# Reading the interface of a minibinder against GreA

The starting design is a 63-residue, three-helix minibinder, and its target is the bacterial transcription elongation factor GreA. All structures and all effects on binding described here are computed, not measured.

Target sequence: MAEKKNILTYEGLKQLEDELQDLKVNKRKEVSQKIKEAREQGDLSENAEYDAAKDEQRDIEARIEEIDKILKNAEVVVEDEVDVDTVNIGCLVRILDMEFNDELEYKIVGSTEANSLKGKISNESPVGKALIGARKDDVIEIEINGNSFKYKVLEIQKSN

Starting binder sequence: SLFMEVLNFGVRLYRSVSDKDREGKKAVYRLINAVLMSEDNPEVLKEFFRRFKKLMKEIRARQ

Structure prediction before any mutation:
């Protein structure tokens, strides 16, 4: 029975630790105060402000638990030590979208840090997975429902 | 799965955009790229659905 590790960059670890600190030190107190103030305004059974504050409290505690689980199983990749001969987690990769000739740049990260809209793609995403192990000038191809998506690796760099 | 539903929606939208609307096709294609690079995360995938639907409305409005 193999325990799955959450692959994090150092930046990702730092961000999660900062979020956890903020949730534990600041957000808990803020929502507790919101609940107290809502109670002081009257009938709790029909108080939308109280209900919203309780929902927020639930979300805060759930997020704390989630981050704790991620950090418990974390394995950190040190970006400065990443070999850039091939694409791997911790690389900054510039690729060419071969349909519209757009150049795109992504940091390859583990699944817990992924946010493709902010330029961080998971090694487990379709494109990220296809990129792992690729070398400069390789062309990767992904086929979805009869449509082909091709990308050329232009450059592989260390992230920072 | 939700991932495949979003991706298939995007591909169908891409096919439906007129070849004359080059910018619309490019915009949809770029969003498909983003999905192909994303994680299988329900909140992220729902946001992609919203973006595809918004883009679809914009494209149809200039038909």
């Amino acid at each position: 029975m193999a325990e799955k590790k959450n692959i994090l960059t150092y930046e990702g670890l730092k961000q999660l630790e900062d979020e956890l600190q903020d949730l534990k030190v600041n957000k808990r107190k803020e929502v507790s105060q919101k609940i107290k103030e809502a109670r002081e305004q009257g009938d709790l059974s029909e108080n939308a402000e109280y209900d919203a504050a309780k929902d927020e409290q639930r979300d805060i505690e759930a997020r704390i638990e989630e981050i704790d689980k991620i950090l418990k199983n974390a394995e950190v990749v040190v970006e400065d030590e990443v070999d850039v001969d091939t694409v791997n987690i911790g690389c900054l990769v510039r690729i060419l979208d071969m349909e519209f000739n757009d150049e795109l740049e992504y940091k390859i990260v583990g699944s817990t840090e992924a946010n493709s809209l902010k330029g961080k793609i998971s090694n487990e995403s379709p494109v990220g997975k296809a990129l792992i192990g690729a070398r400069k000038d390789d062309v990767i191809e992904i086929e979805i429902n009869g449509n082909s998506f091709k990308y050329k690796v232009l450059e592989i760099q260390k992230s920072n | 799965s939700l991932f495949m539903e979003v991706l298939n929606f995007g591909v169908r939208l891409y096919r439906s955009v007129s070849d004359k609307d080059r910018e619309g096709k490019k915009a949809v294609y770029r969003l498909i790229n983003a999905v192909l690079m994303s994680e299988d995360n329900p909140e992220v995938l729902k946001e992609f659905f919203r973006r595809f639907k918004k883009l679809m409305k914009e494209i149809r409005a200039r038909q």

Binder helix 2 supplies most of the interface. Toward one end, its K26 and R30 form salt bridges with target D102, while its Y29 and N33 hydrogen-bond to target D97. Toward the other, its L36 and M37 rest on a largely hydrophobic surface that includes target Y106, I121, V127 and F149.

Helix 1 runs alongside, touching target F100, P126, I144, N145 and N147. Binder E39, in a loop, meets target A114, and helix 3 leans on target L117.

Each candidate is made from, and compared with, the baseline: the best design up to that point.

## 1. V11H

The predicted interaction between the target and the V11H variant suffers. Binder V11, on helix 1, lies against target N147. Histidine keeps that contact and also reaches target F149, but binder L36 loses touch with target P126. The larger, more polar ring may disturb the seating of the neighbouring helix. The baseline keeps valine.

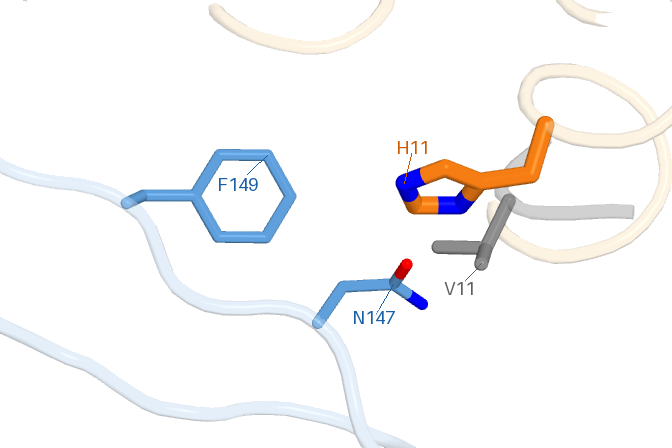
V11H beside target N147 and F149, with the old side chain in gray, the new one in orange and target residues in blue. Only one of the repeated predictions is pictured each time, with dashes for its possible hydrogen bonds; the text goes by what most predictions agree on, which may be fewer bonds.

## 2. N8D

If N8D is engineered into this binder, the target is expected to find it an essentially unchanged partner. Binder N8, on helix 1, only grazes target N145, whereas aspartate hydrogen-bonds to it. A new hydrogen bond replaces bonds to water, which may explain why this one brings no clear gain. The substitution is not kept.

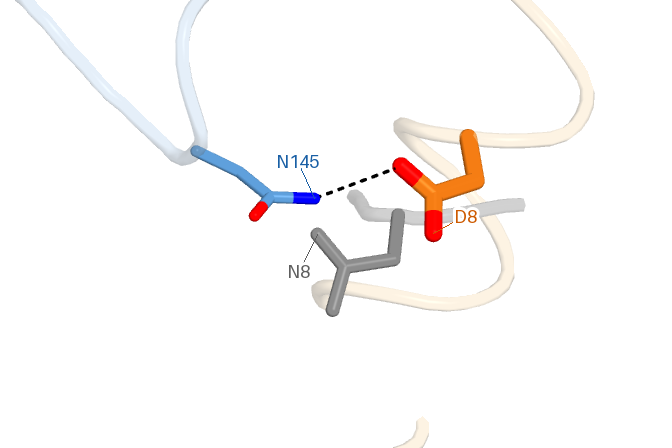
N8D next to target N145.

## 3. E39G

According to the structural model, E39G leaves binding to the target about the same. Glycine gives up the binder loop's contact with target A114, and the hydrogen bond from binder Y29 to target D97 also disappears. Neither interaction appears essential. The baseline retains E39.

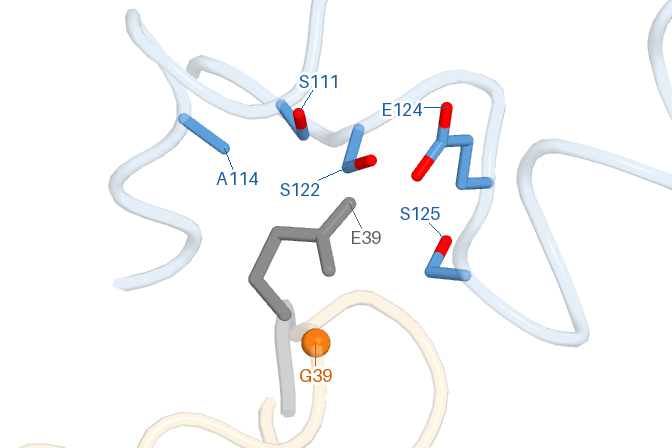
E39G with target S111, A114, S122, E124 and S125.

## 4. I59V

For the I59V variant, modelled binding persists nearly unchanged. Position 59 lies on binder helix 3, and neither side chain makes lasting contact with the target. Trimming one carbon away from the interface plausibly matters little so long as the fold holds. The baseline stays as it is.

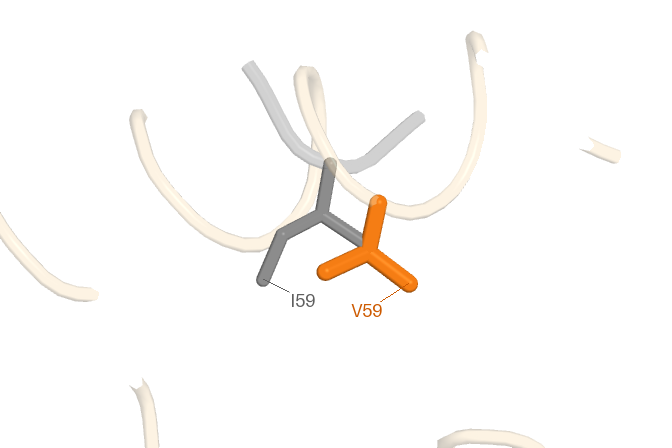
I59V, with no target residue near enough to be drawn.

## 5. V11K

Variant V11K gives a large predicted loss of affinity. Valine rests against target N147, but the lysine variant cannot be placed reliably on the target, so there are no new contacts to interpret. Taken with V11H, the result suggests that this site suits a compact, nonpolar side chain better than a larger polar or charged one. V11 stays.

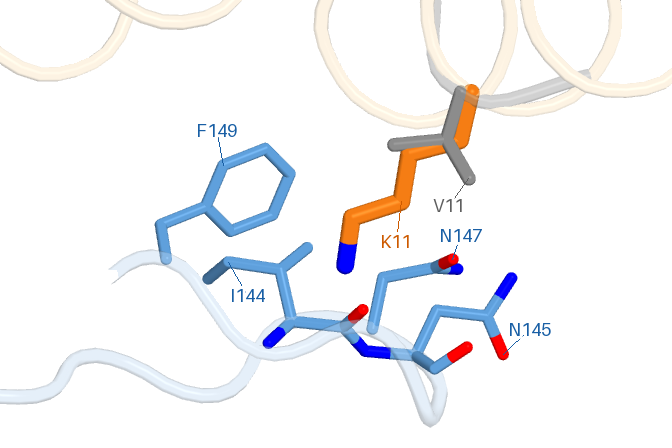
V11K laid onto the baseline's pose, near target I144, N145, N147 and F149.

## 6. L36T

The computed interaction between the target and the L36T variant suffers greatly. Binder L36, on helix 2, nestles against target P126, I144 and F149, and its backbone hydrogen-bonds to that of target V127. Threonine retains only the I144 and F149 contacts. Binder F3 also parts from target P126, and binder E39 from target A114.

Threonine is shorter, polar and branched near the backbone, so it probably fills this hydrophobic site poorly and may strain the end of the helix. Leucine remains.

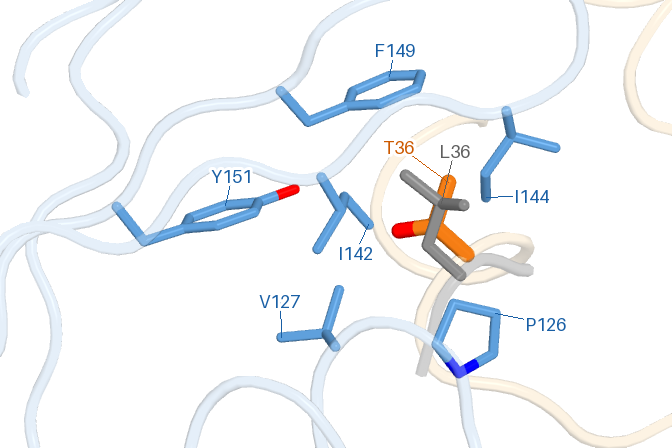
L36T among target P126, V127, I142, I144, F149 and Y151.

## 7. R15K

With R15K in place, the target is predicted to find the binder much the same partner. Binder R15, on helix 1, hydrogen-bonds to the backbone of target N145, while lysine merely brushes target N145 and N147. With the positive charge preserved, that bond seems dispensable. The substitution is not carried forward.

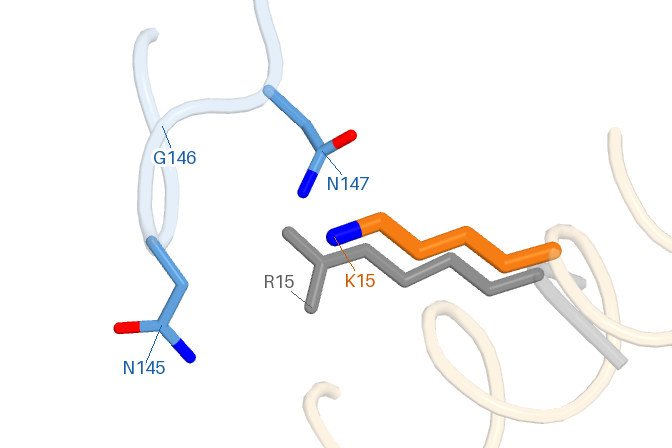
R15K near target N145, G146 and N147.

## 8. Y29F

According to the model, Y29F leaves binding largely unaffected. Removing the hydroxyl from this helix 2 residue ends its hydrogen bond to target D97, but the ring still lies against target D97, E99, F100 and F149. Binder L36 also loses contact with target P126, so that same loss in V11H is unlikely to explain that result alone. The hydroxyl looks optional, although the baseline keeps tyrosine.

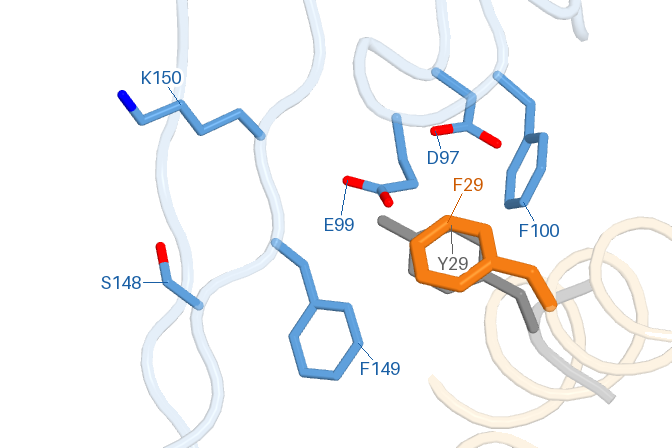
Y29F with nearby target residues, including D97, E99, F100 and F149.

## 9. K26R

For the K26R variant, binding to the target is predicted to improve. At this helix 2 position, both lysine and arginine lie on target F100 and form a salt bridge with target D102. Elsewhere, binder Y29 loses its hydrogen bond to target D97.

The contacts alone do not explain the gain. Arginine's flat guanidinium group may simply pair better with a carboxylate while resting against an aromatic ring. K26R joins the baseline, and comparisons now start from its slightly different set of contacts.

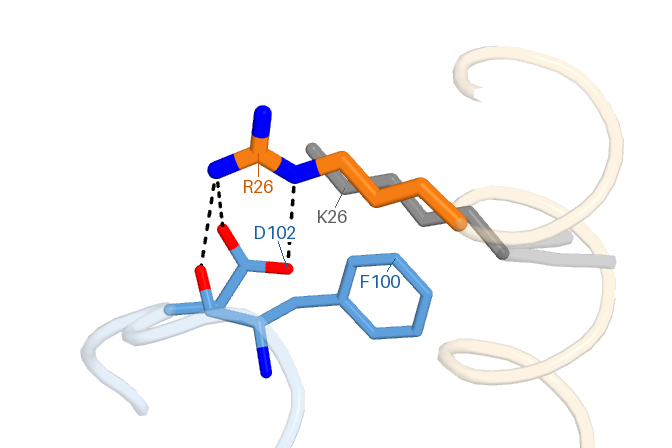
K26R beside target F100 and D102.

## 10. M37W

Variant M37W brings a large loss of predicted affinity. Binder M37, late in helix 2, touches target L104, Y106, I121, V127 and Y151. Tryptophan exchanges target L104 for I95 and L131. Binder Y29 regains its bond to target D97 and binder L36 meets target I144, but helix 1 loses ground: M4 leaves target I144 and N145, and V11 leaves target N147.

The bulky indole may wedge the binder out of position, so reaching further into a site need not mean fitting it better. The substitution is dropped.

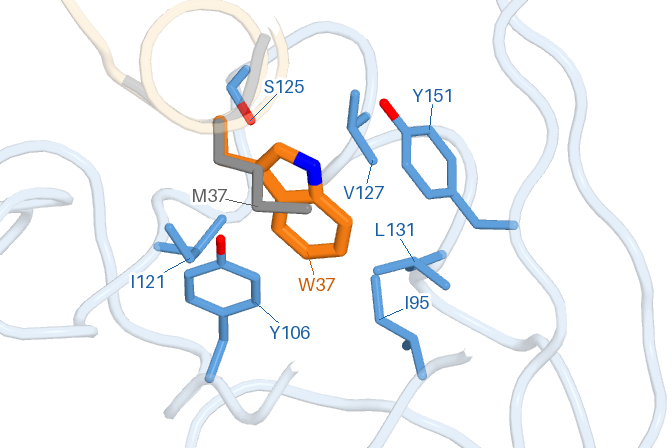
M37W among target I95, Y106, I121, S125, V127, L131 and Y151.

## 11. N8D

The modelled interaction between the target and the N8D variant, now built on the K26R baseline, is essentially unaffected. This time binder N8 hydrogen-bonds to target N145 and aspartate has no persistent contact, roughly the reverse of candidate 2. Since neither gaining nor losing the bond shifts the prediction much, it probably contributes little. N8 is retained.

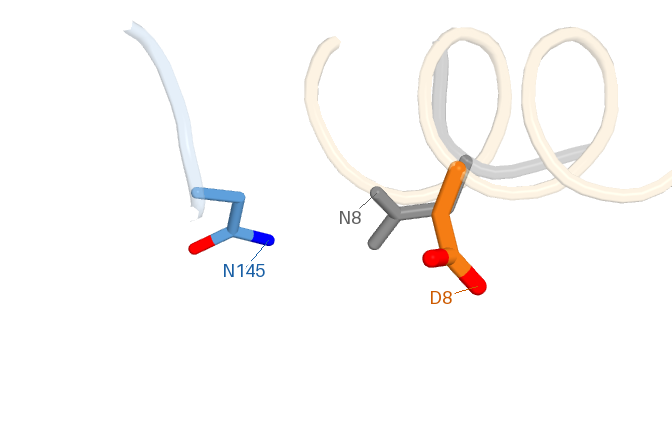
N8D on the K26R baseline, with target N145.

## 12. Y29T

If Y29T is engineered into this binder, the target is expected to find it a looser partner. Tyrosine spans target D97, E99, F100 and F149, whereas threonine reaches only F100. Helix 1 contacts rearrange too. Binder M4 leaves target I144 and N145, Y14 moves from target F100 to E99, V11 meets target I144, and R15 bonds to the backbone of target N145.

Because phenylalanine is tolerated at position 29 and threonine is costly, the broad ring is probably what matters. The baseline keeps Y29.

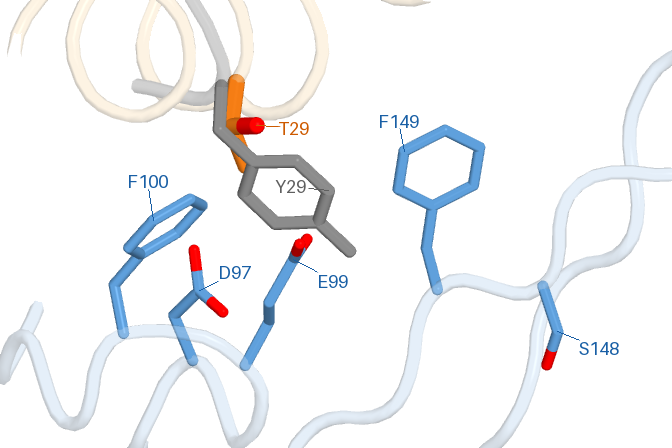
Y29T with target D97, E99, F100, S148 and F149.

## 13. Y14F

In the structural model, Y14F has little effect on binding. Binder Y14, on helix 1, hydrogen-bonds to target E99 and leans on target F100. Phenylalanine preserves only the F100 contact. As at position 29, the hydroxyl appears to add little. The baseline is unchanged.

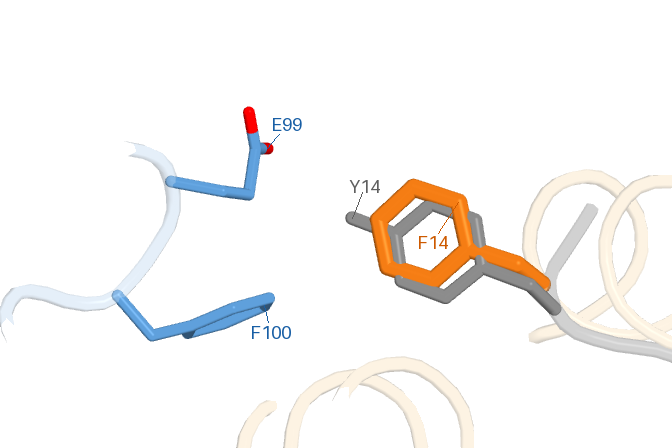
Y14F beside target E99 and F100.

## 14. L36S

For the L36S variant, predicted binding deteriorates sharply. Serine preserves the backbone hydrogen bond with target V127 but loses leucine's packing against target F149. Binder N8 gains packing with target N145, while binder M4 separates from target I144 and N145, and binder F48 from target L117.

Threonine and serine both fare badly here, one without the backbone bond and one with it. This points to leucine's hydrophobic bulk as the important feature, and L36 stays.

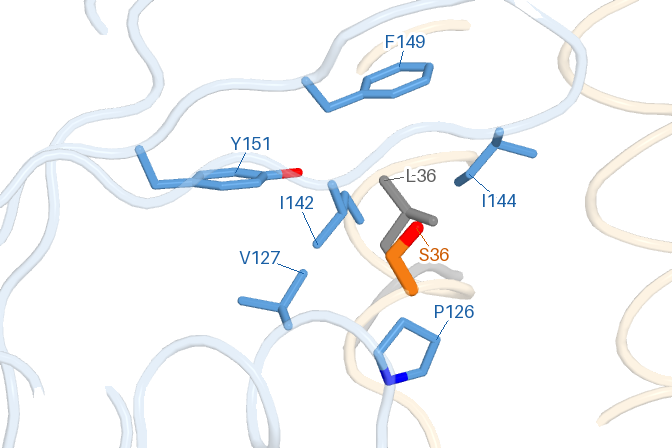
L36S among target P126, V127, I142, I144, F149 and Y151.

## 15. N33Y

Variant N33Y shows a steep predicted loss of affinity. Binder N33, on helix 2, hydrogen-bonds to target D97 and Y151 while touching target L104 and Y151. Tyrosine contacts target L104, Y106 and Y151 but makes neither bond. Although binder L36 gains target I144, binder M37 loses target Y151, and hydrogen bonds vanish from binder Y14 to target E99 and from binder E39 to target S116.

The ring probably both removes a polar match and crowds its neighbours. It is not adopted.

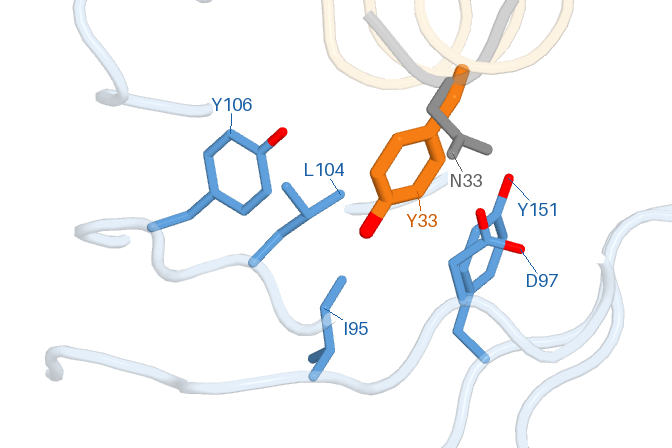
N33Y with target I95, D97, L104, Y106 and Y151.

## 16. M37A

The predicted interaction between the target and the M37A variant benefits. Alanine still touches target Y106, I121 and V127, while giving up methionine's contacts with target L104 and Y151.

Lost contacts do not by themselves explain a gain. Together with M37W, however, the result suggests that space here is limited, and that a small, helix-favouring residue lets helix 2 settle more comfortably. M37A joins K26R in the baseline.

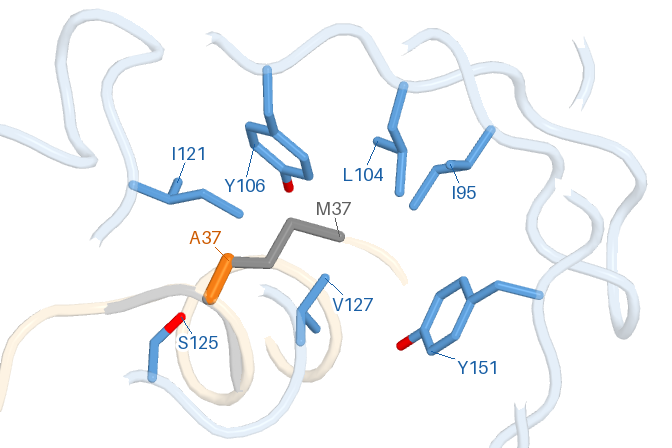
M37A with surrounding target residues, including L104, Y106, I121, V127 and Y151.

## 17. F48I

With F48I added, the target is expected to find the binder a roughly equal partner. Either side chain on helix 3 rests against target L117. Binder E39 loses its contacts with target A114 and S116, while new hydrogen bonds link binder S38 and the A34 backbone to target S116, and the binder A37 backbone to target S125.

These changes may offset one another, and an aromatic ring seems unnecessary at position 48. The baseline keeps F48.

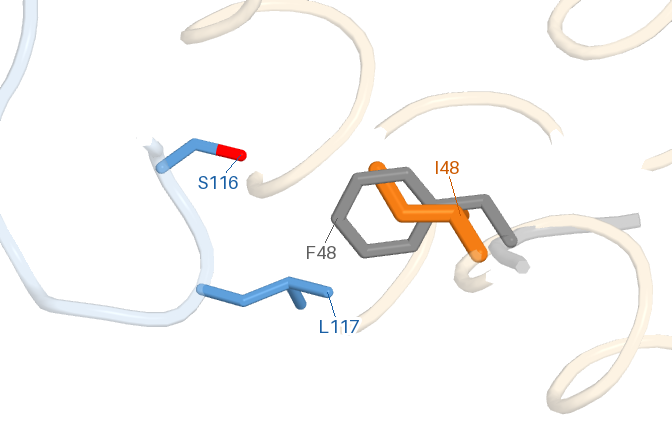
F48I near target S116 and L117.

## 18. N33L

According to the structural model, N33L decreases binding to the target. Leucine touches target D97 and Y151 but cannot reproduce asparagine's hydrogen bonds, and contact with target L104 is lost. Binder L36 gains target P126, while binder F3 loses target I144.

Leucine is close to asparagine in size, so the likely cost is covering polar groups without offering them a partner. Tyrosine's extra bulk could explain its heavier penalty. N33 stays.

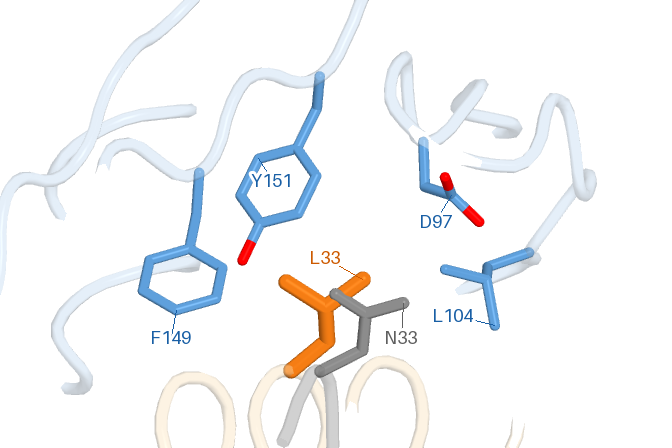
N33L with target D97, L104, F149 and Y151.

## The resulting design

The best design of the series is K26R+M37A. It is predicted to bind far better than the starting design, and its interface is modelled with confidence.

Final binder sequence: SLFMEVLNFGVRLYRSVSDKDREGKRAVYRLINAVLASEDNPEVLKEFFRRFKKLMKEIRARQ

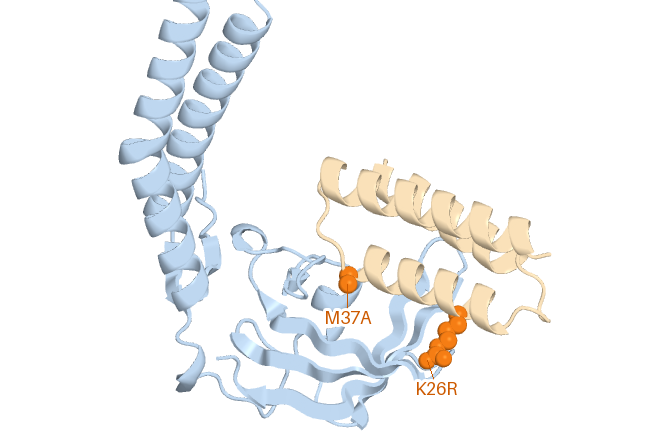
The whole final complex, with the target in pale blue, the binder in pale orange and the K26R+M37A side chains as orange spheres.

## What GreA wants from a binder

The predictions favour an interface carried by binder helix 2. They prefer arginine to lysine at position 26, against target F100 and D102, and an aromatic ring at 29, spanning target F100 and F149. Position 33 is best served by asparagine, bonding to target D97 and Y151. Position 36 favours leucine against target F149, while 37 favours a small alanine beside target Y106, I121 and V127. On helix 1, compact valine suits position 11.

The substitutions to avoid, by these predictions, are histidine or lysine at binder position 11, threonine at 29, leucine or tyrosine at 33, small polar residues at 36 and tryptophan at 37. Binder positions 8, 14, 15, 39, 48 and 59 tolerate the substitutions tried. Overall, the models reward matching side-chain size and chemistry to the central sites more than adding hydrogen bonds around them.